Student: The target is a bacterial GIY-YIG domain-containing protein, and the site combines strands with neighboring helices and loops.

The target sequence is: MDQTFVVYILANRARGVLYVGVTNDLSRRLAEHRAKLVPAFTTRYGVTCLVHIETYNSILEARAREHSLKRWRRTWKFELIEKDNPEWRDLSDDMSS

The starting nanobody is: QVQLQESGGGLVQAGGSLRLSCTTSGFTYTIPAMSWFRQAPGEEREFVGEIRLVFRKTRYADSVKGRFTISRDNAKNTFYLQMNSLKTEDTAVYYCARPRGFTRSRSEEYYDPWGQGTQVTVSS

Here is the predicted structure of the unmutated complex.
């Protein structure tokens, strides 16, 4: 079956520190970030709240989007997030319920 | 921007089955979640169910649980609502809608965009 590729944004709080990533298994990747299993920026600053998700059928499109978002101004990323998640909810809550 | 189009509605006898389709359009991403609603004449739109692809979860209204199944074909950007054991009470216009952000609300104001709807009529 075709894989789904996920471009995601983590935050430590509303309009706080942001991290942009891409994965083909978001549940595993989130667990890695939260368990500090990656020597990454997110571990150092507690950037673990999932605030934005985009899905793609192509890894090439997903990586291009990730690269683009990493170069966006912070305020553009805030607007993107708040369009669909104005409360800055942790979207991973759907995994527990 | 994303546009949604339902198809597959029609007339079916009680006890029968019908599969609805919701086709999405857009070149830059796929929709990570899709919900189905229905609206009978004179009533507000009622949540039917949804699928969230990233977490591989589905949920359904109690009135359809066990009878309806939502699925997706990634290659065609199409979501399906398989309706089995249909009842006359299932008669409605069925809509697909994208949950705004990732709300868990079942209230229609948390969804955008919406499809145009497709009529399902279940006769006894």
């Amino acid at each position: 079956m075709d894989q789904t590729f996920v471009v995601y944004i983590l935050a430590n709080r509303a309009r706080g520190v942001l991290y942009v990533g891409v994965t083909n298994d978001l549940s595993r990747r989130l667990a890695e970030h939260r368990a500090k299993l990656v020597p990454a920026f997110t571990t150092r600053y507690g950037v673990t709240c999932l605030v934005h998700i985009e899905t793609y059928n192509s890894i090439l499109e997903a990586r291009a989007r990730e690269h683009s978002l990493k170069r966006w101004r912070r305020t553009w990323k805030f607007e993107l997030i708040e369009k669909d998640n104005p409360e800055w909810r942790d979207l991973s809550d759907d995994m527990s319920s | 921007q994303v546009q949604l189009q339902e198809s597959g509605g029609g007339l079916v006898q009680a006890g029968g089955s019908l599969r609805l389709s919701c086709t999405t359009s857009g070149f830059t991403y796929t929709i990570p979640a899709m919900s189905w609603f229905r609206q009978a004449p004179g009533e507000e739109r009622e949540f039917v169910g949804e699928i969230r692809l990233v977490f591989r979860k589905t949920r359904y209204a109690d009135s359809v649980k066990g009878r309806f199944t939502i699925s997706r074909d990634n290659a065609k950007n199409t979501f399906y609502l398989q309706m089995n054991s249909l009842k006359t009470e299932d008669t409605a216009v069925y809509y697909c809608a994208r949950p705004r952000g990732f709300t868990r609300s079942r209230s229609e104001e948390y969804y955008d965009p919406w499809g145009q709807g497709t009529q399902v009529t279940v006769s006894s």

With each chain numbered sequentially, how do they meet?

Tutor: Every structure and effect on binding here is a computed estimate, not a measurement. The binder's CDR1 lies against target strand residues T55 and Y56. CDR2 reaches the target's V6, L26, D94 and M95, while CDR3 contacts its hydrophobic I53 and L91 and acidic D84 and D94.

Student: Taking that nanobody as the parent, what does the trial F55L+G101T+F102L do?

Tutor: It is predicted to destabilize the complex. Leucines replace two binder rings: F55, which rests on target D94 and M95, and F102, on target I53 and L91. Threonine also restricts the flexible 101 position. The variant cannot be placed reliably, so its contacts are unknown.

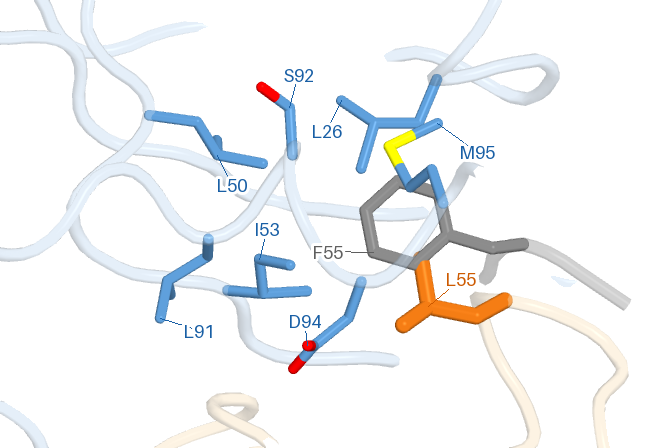
F55L near target D94 and M95, with the old side chain gray, the new orange and target residues blue. In every panel, a dashed line is a polar contact in that particular model; the text counts only contacts that most of the models share.

Student: What about T28F+V54H?

Tutor: The prediction is a less stable complex, with no dependable pose. Binder T28 only grazes target Y56, but V54 nestles against target V6 and L26. A larger, polar histidine may suit that greasy patch poorly.

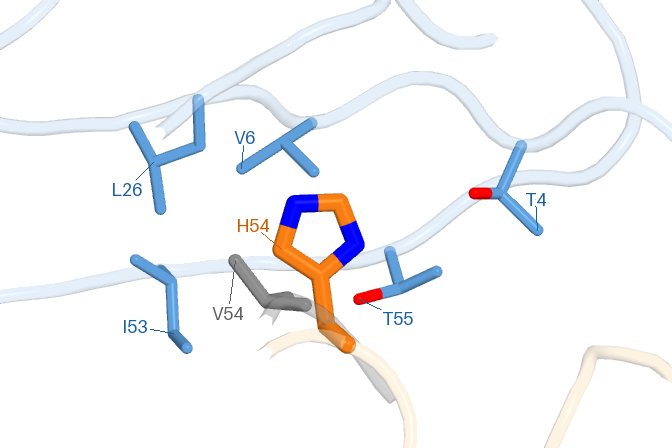
V54H beside target V6 and L26.

Student: And Y29F+P32G, both in CDR1?

Tutor: Together they are predicted to destabilize the complex. Binder Y29, lying against target Y56, loses its hydroxyl, and glycine replaces a rigid proline near target I53 and T55. The loop may loosen, though no trustworthy pose shows this.

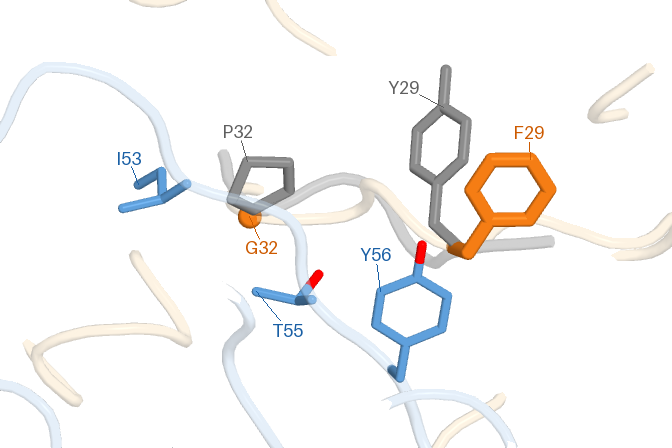
Y29F+P32G with target I53, T55 and Y56.

Student: How does Y29N+V54L fare?

Tutor: Predicted stability falls. Asparagine removes the ring that meets target Y56, and leucine adds bulk against target V6 and L26. Either could spoil the fit, and the binder's placement becomes uncertain.

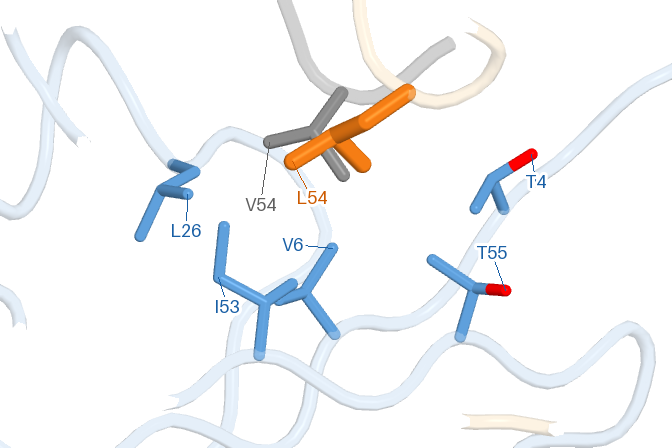
V54L near target V6 and L26.

Student: What happens with F27E+G101K+F102I?

Tutor: These mutations are predicted to destabilize the complex, leaving no clear pose. Binder F27 has no lasting target contact, but G101 hydrogen-bonds backbone to backbone with target D84, and F102 covers target I53 and L91. Isoleucine may cover them less well.

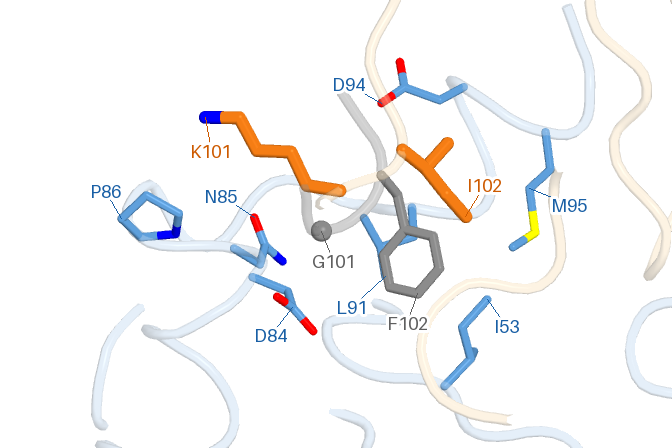
G101K+F102I among target I53, D84 and L91.

Student: And K57L+F102K+R104Y?

Tutor: A less stable complex is expected. In the parent, K57 hydrogen-bonds to the backbone of target M95, and R104 forms a salt bridge with target D94. Both charges go, and a new one replaces the ring facing target I53 and L91. That seems costly, but the resulting contacts are unresolved.

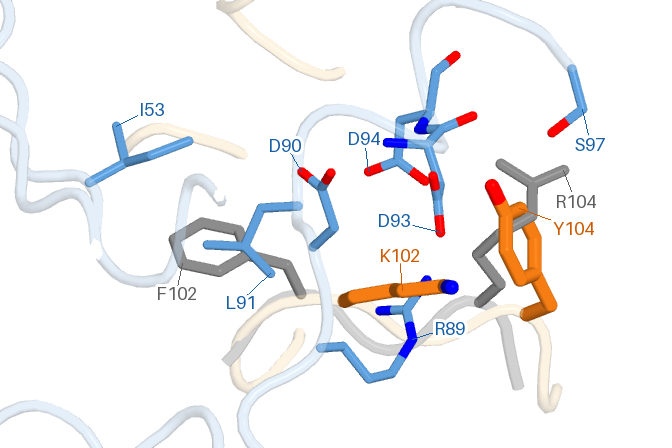
F102K+R104Y laid onto the parent's pose, near target I53, L91 and D94.

Student: What does R52K+R98M+R100Y do?

Tutor: It is predicted to destabilize the complex, and no convincing arrangement emerges. Binder R52 and R98 form salt bridges with target D94 and D84 respectively, while R100 brushes target K83 and D84. Losing positive charge beside this acidic surface may contribute.

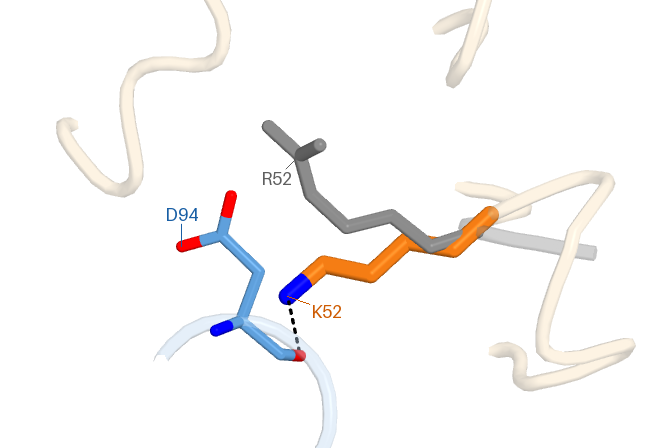
R52K beside target D94.

Student: How about F55I+K57Y+R98Y?

Tutor: Modelled stability drops. The mutations remove the ring on target D94 and M95, the amine bonding to that methionine's backbone, and the charge paired with target D84. Without a reliable pose, the blame cannot be divided.

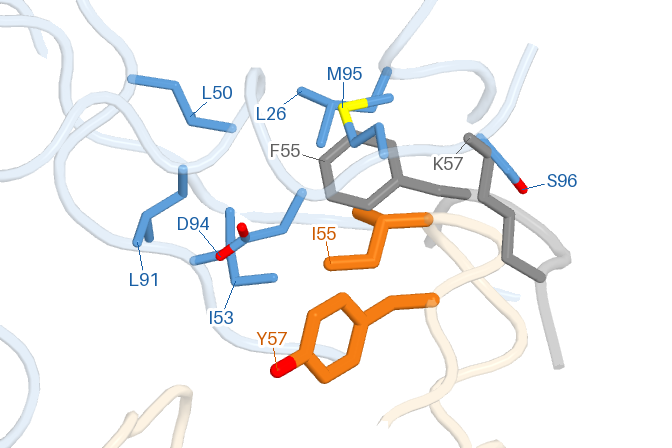
F55I+K57Y near target D94, M95 and S96.

Student: And F55E+K57S+G101L?

Tutor: Predicted stability is about unchanged, and the parent stays. Binder E55 still meets target M95, S57 loses the hydrogen bond there, and L101 exchanges a backbone bond with target D84 for packing against target N85. Binder R52 also loses its salt bridge, and R104 its bond to target S97. The leucine may offset these losses.

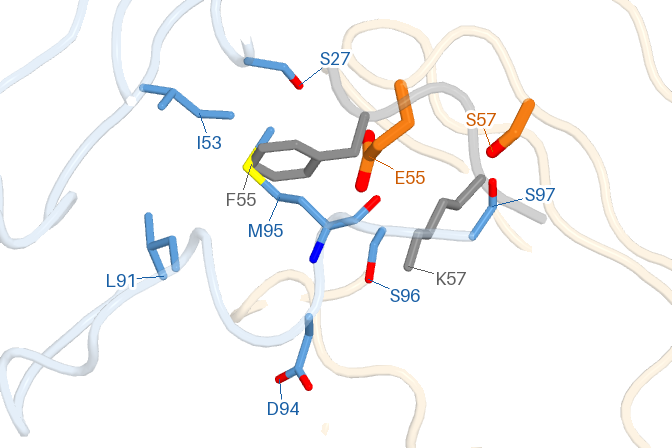
F55E+K57S with target D94, M95 and S97.

Student: What comes of T30P+F55D?

Tutor: The pair is predicted to destabilize the complex, with no settled pose. Binder T30 hydrogen-bonds to the backbone of target T55. Proline has no amide hydrogen and constrains the chain, so it may disrupt that pairing, although F55D also removes a ring from target M95.

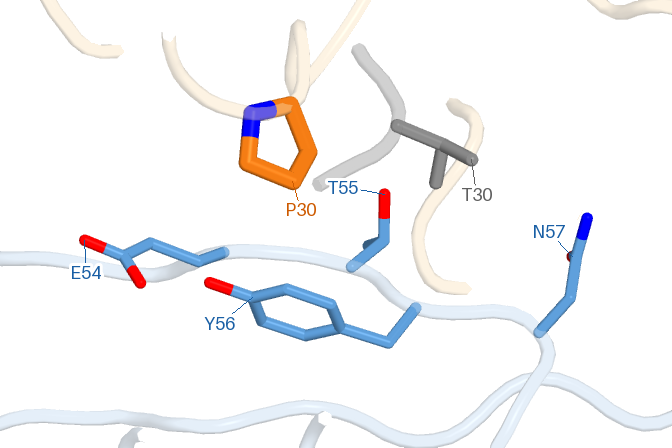
T30P beside target T55, Y56 and N57.

Student: And T30H+R52N+V54F?

Tutor: This trial lowers predicted stability. Bulky rings replace compact side chains facing target T55, V6 and L26, and asparagine cannot form the salt bridge to target D94. Crowding is plausible, but the new geometry is uncertain.

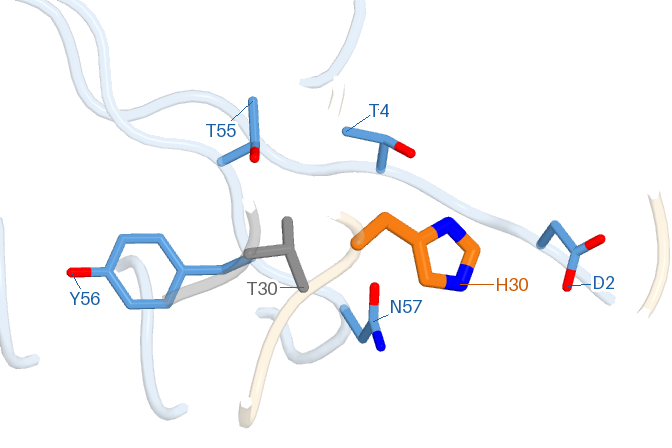
T30H near target T4, T55 and N57.

Student: What about F55R+G101K+F102I?

Tutor: Destabilization is predicted, without a credible placement. The binder gives up the rings against target M95, I53 and L91 and gains long, charged side chains, which may suit those hydrophobic residues poorly despite the acids nearby.

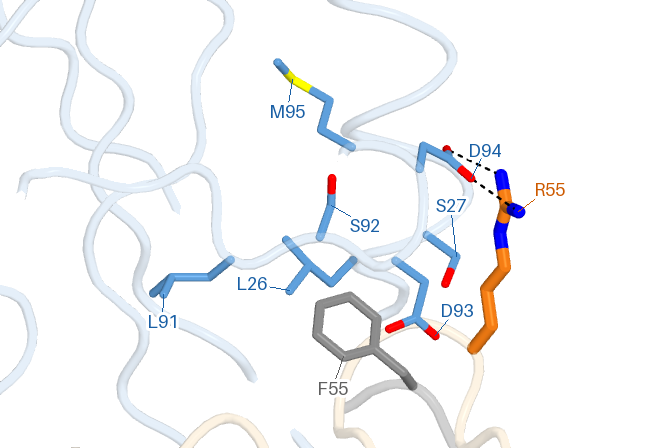
F55R among target L91, D94 and M95.

Student: How does P32T+G101L+R104K fare?

Tutor: It is predicted to stabilize the complex and becomes the parent. In a shifted pose, binder L101 keeps the backbone bond to target D84 and packs against target H52, I53, D84 and L91, plausibly filling space glycine leaves empty. Binder T32 settles on target T55, and K104 pairs with target E87 instead of D94.

Elsewhere, binder T30 and R100 gain hydrogen bonds to target N57 and K83, while binder R52 loses its salt bridge and V54 its packing. No single mutation can take the credit.

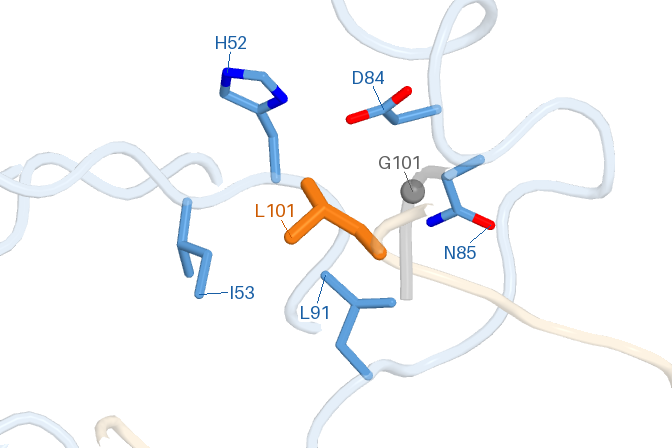
G101L among target H52, I53, D84 and L91.

Student: From that parent, what does F55D+F102L do?

Tutor: Predicted stability rises, so both mutations carry forward. The pose shifts again. Binder F55 covers target I53, L91 and M95 in the parent, whereas D55 hardly reaches M95. Position 102 leaves target N85, E87 and R89 to sit on target I53 and M95, so CDR3 seems to take over the vacated hydrophobic patch. In CDR1, hydrogen bonding to target T55 passes from binder T30 to Y29 and I31.

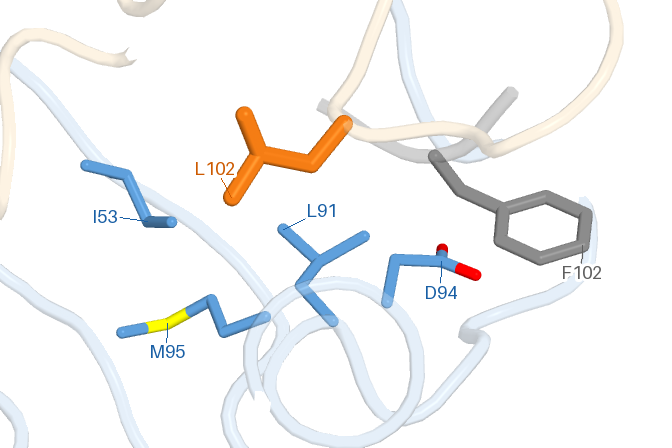
F102L near target I53 and M95, with the old binder laid onto the new pose.

Student: And M34I+L102F+E108P?

Tutor: This set is predicted to stabilize the complex, making it the parent. The restored F102 spans target I53, D94 and M95, and its backbone bonds to target R89. Binder positions 34 and 108 make no steady target contact before or after, so any contribution may come through loop shape. The gain comes despite losses, including binder R98's salt bridge to target D84.

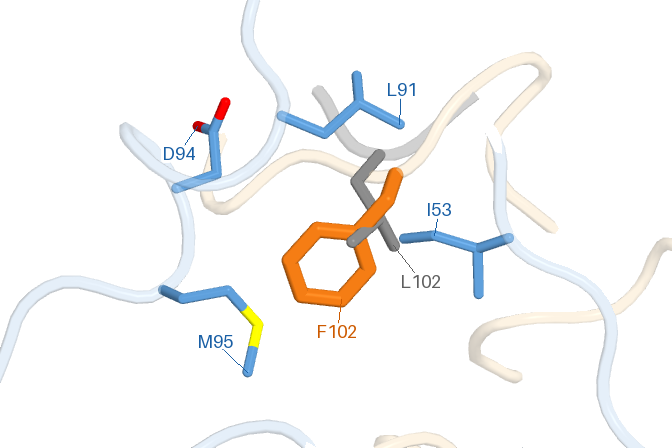
L102F with target I53, L91, D94 and M95.

Student: What happens with I31L+L53R?

Tutor: The complex is predicted to be less stable. Binder L31 keeps the backbone bond to target T55, and R53 adds hydrogen bonds to target T55 and N57, where leucine makes little contact. These contacts do not explain the result.

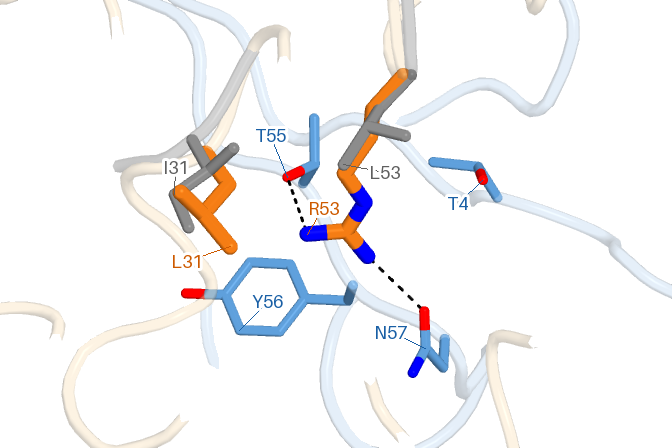
I31L+L53R beside target T55 and N57.

Student: How about T32W+R52H+T103Y?

Tutor: It is predicted to destabilize the complex. Binder W32 rests on target I53 as threonine does, and Y103 stays peripheral. The shorter histidine loses arginine's hydrogen bond to the backbone of target D94, and binder K104 stops packing there, so a looser hold on that residue may be responsible.

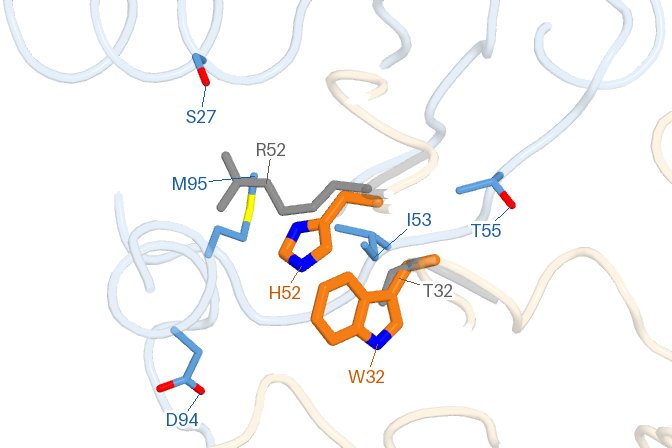
T32W+R52H near target I53, D94 and M95.

Student: And V54M+D55V+K57Y, all in CDR2?

Tutor: They are predicted to destabilize the complex greatly, leaving no reliable pose. Of these binder residues, only V54 has a firm contact, with target L26. The longer methionine may not fit there, but the other mutations could also reshape the loop.

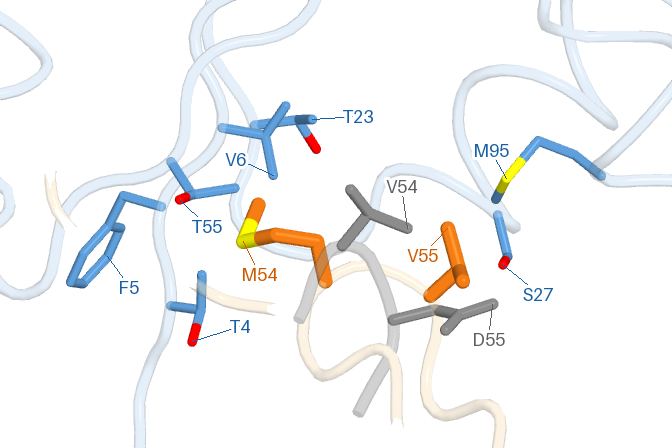
V54M+D55V laid onto the parent's pose, near target V6, S27 and M95.

Student: What does L53I+R56Y+K57V do?

Tutor: Predicted stability declines. The binder's new isoleucine gains packing against target T55 and a backbone bond to target T4, while Y56 only skims target D2 and T4, and position 57 stays out of contact. The contacts offer no clear cause, though removing positive charge near an acidic site might matter.

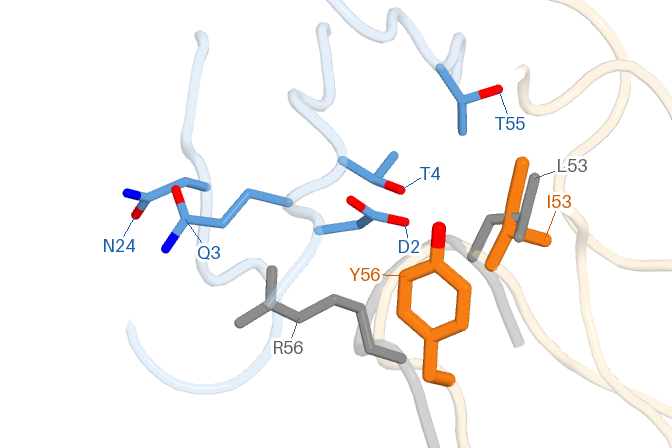
L53I+R56Y with target D2, T4 and T55.

Student: Which design comes out best overall?

Tutor: The one carrying P32T+M34I+F55D+G101L+R104K+E108P, with F102 restored. It is predicted to form a far more stable complex than the starting nanobody, with moderate confidence in the interface.

Its sequence is: QVQLQESGGGLVQAGGSLRLSCTTSGFTYTITAISWFRQAPGEEREFVGEIRLVDRKTRYADSVKGRFTISRDNAKNTFYLQMNSLKTEDTAVYYCARPRLFTKSRSPEYYDPWGQGTQVTVSS

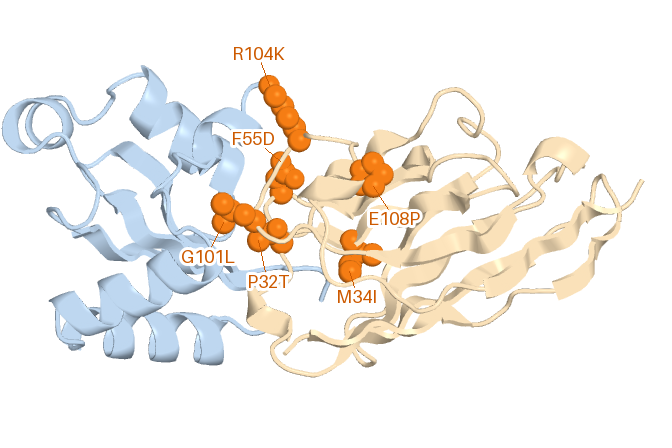
The final complex, with the target pale blue, the binder pale orange and side chains differing from the start as orange spheres.

Student: So what does this target want from a binder?

Tutor: The predictions favor hydrophobic bulk in CDR3: leucine at 101 against target D84, N85 and L91, and phenylalanine at 102 over target I53 and M95. They also favor CDR1 lying along the target strand, with binder Y29 on target E54 and Y56, the backbones of Y29 and I31 bonded to target T55, and T32 on target I53.

Around these, basic binder residues supply hydrogen bonds: R52 and K104 to target D94, and framework R72 to target T4 and N57. A compact valine at 54 suits target L26, while the ring at 55 appears dispensable once CDR3 covers the hydrophobic patch.

The predictions argue against larger residues at binder position 54, proline at 30, and replacing R52. Since every trial combines mutations, each preference is an inference, and extra contacts alone do not guarantee a more stable predicted complex.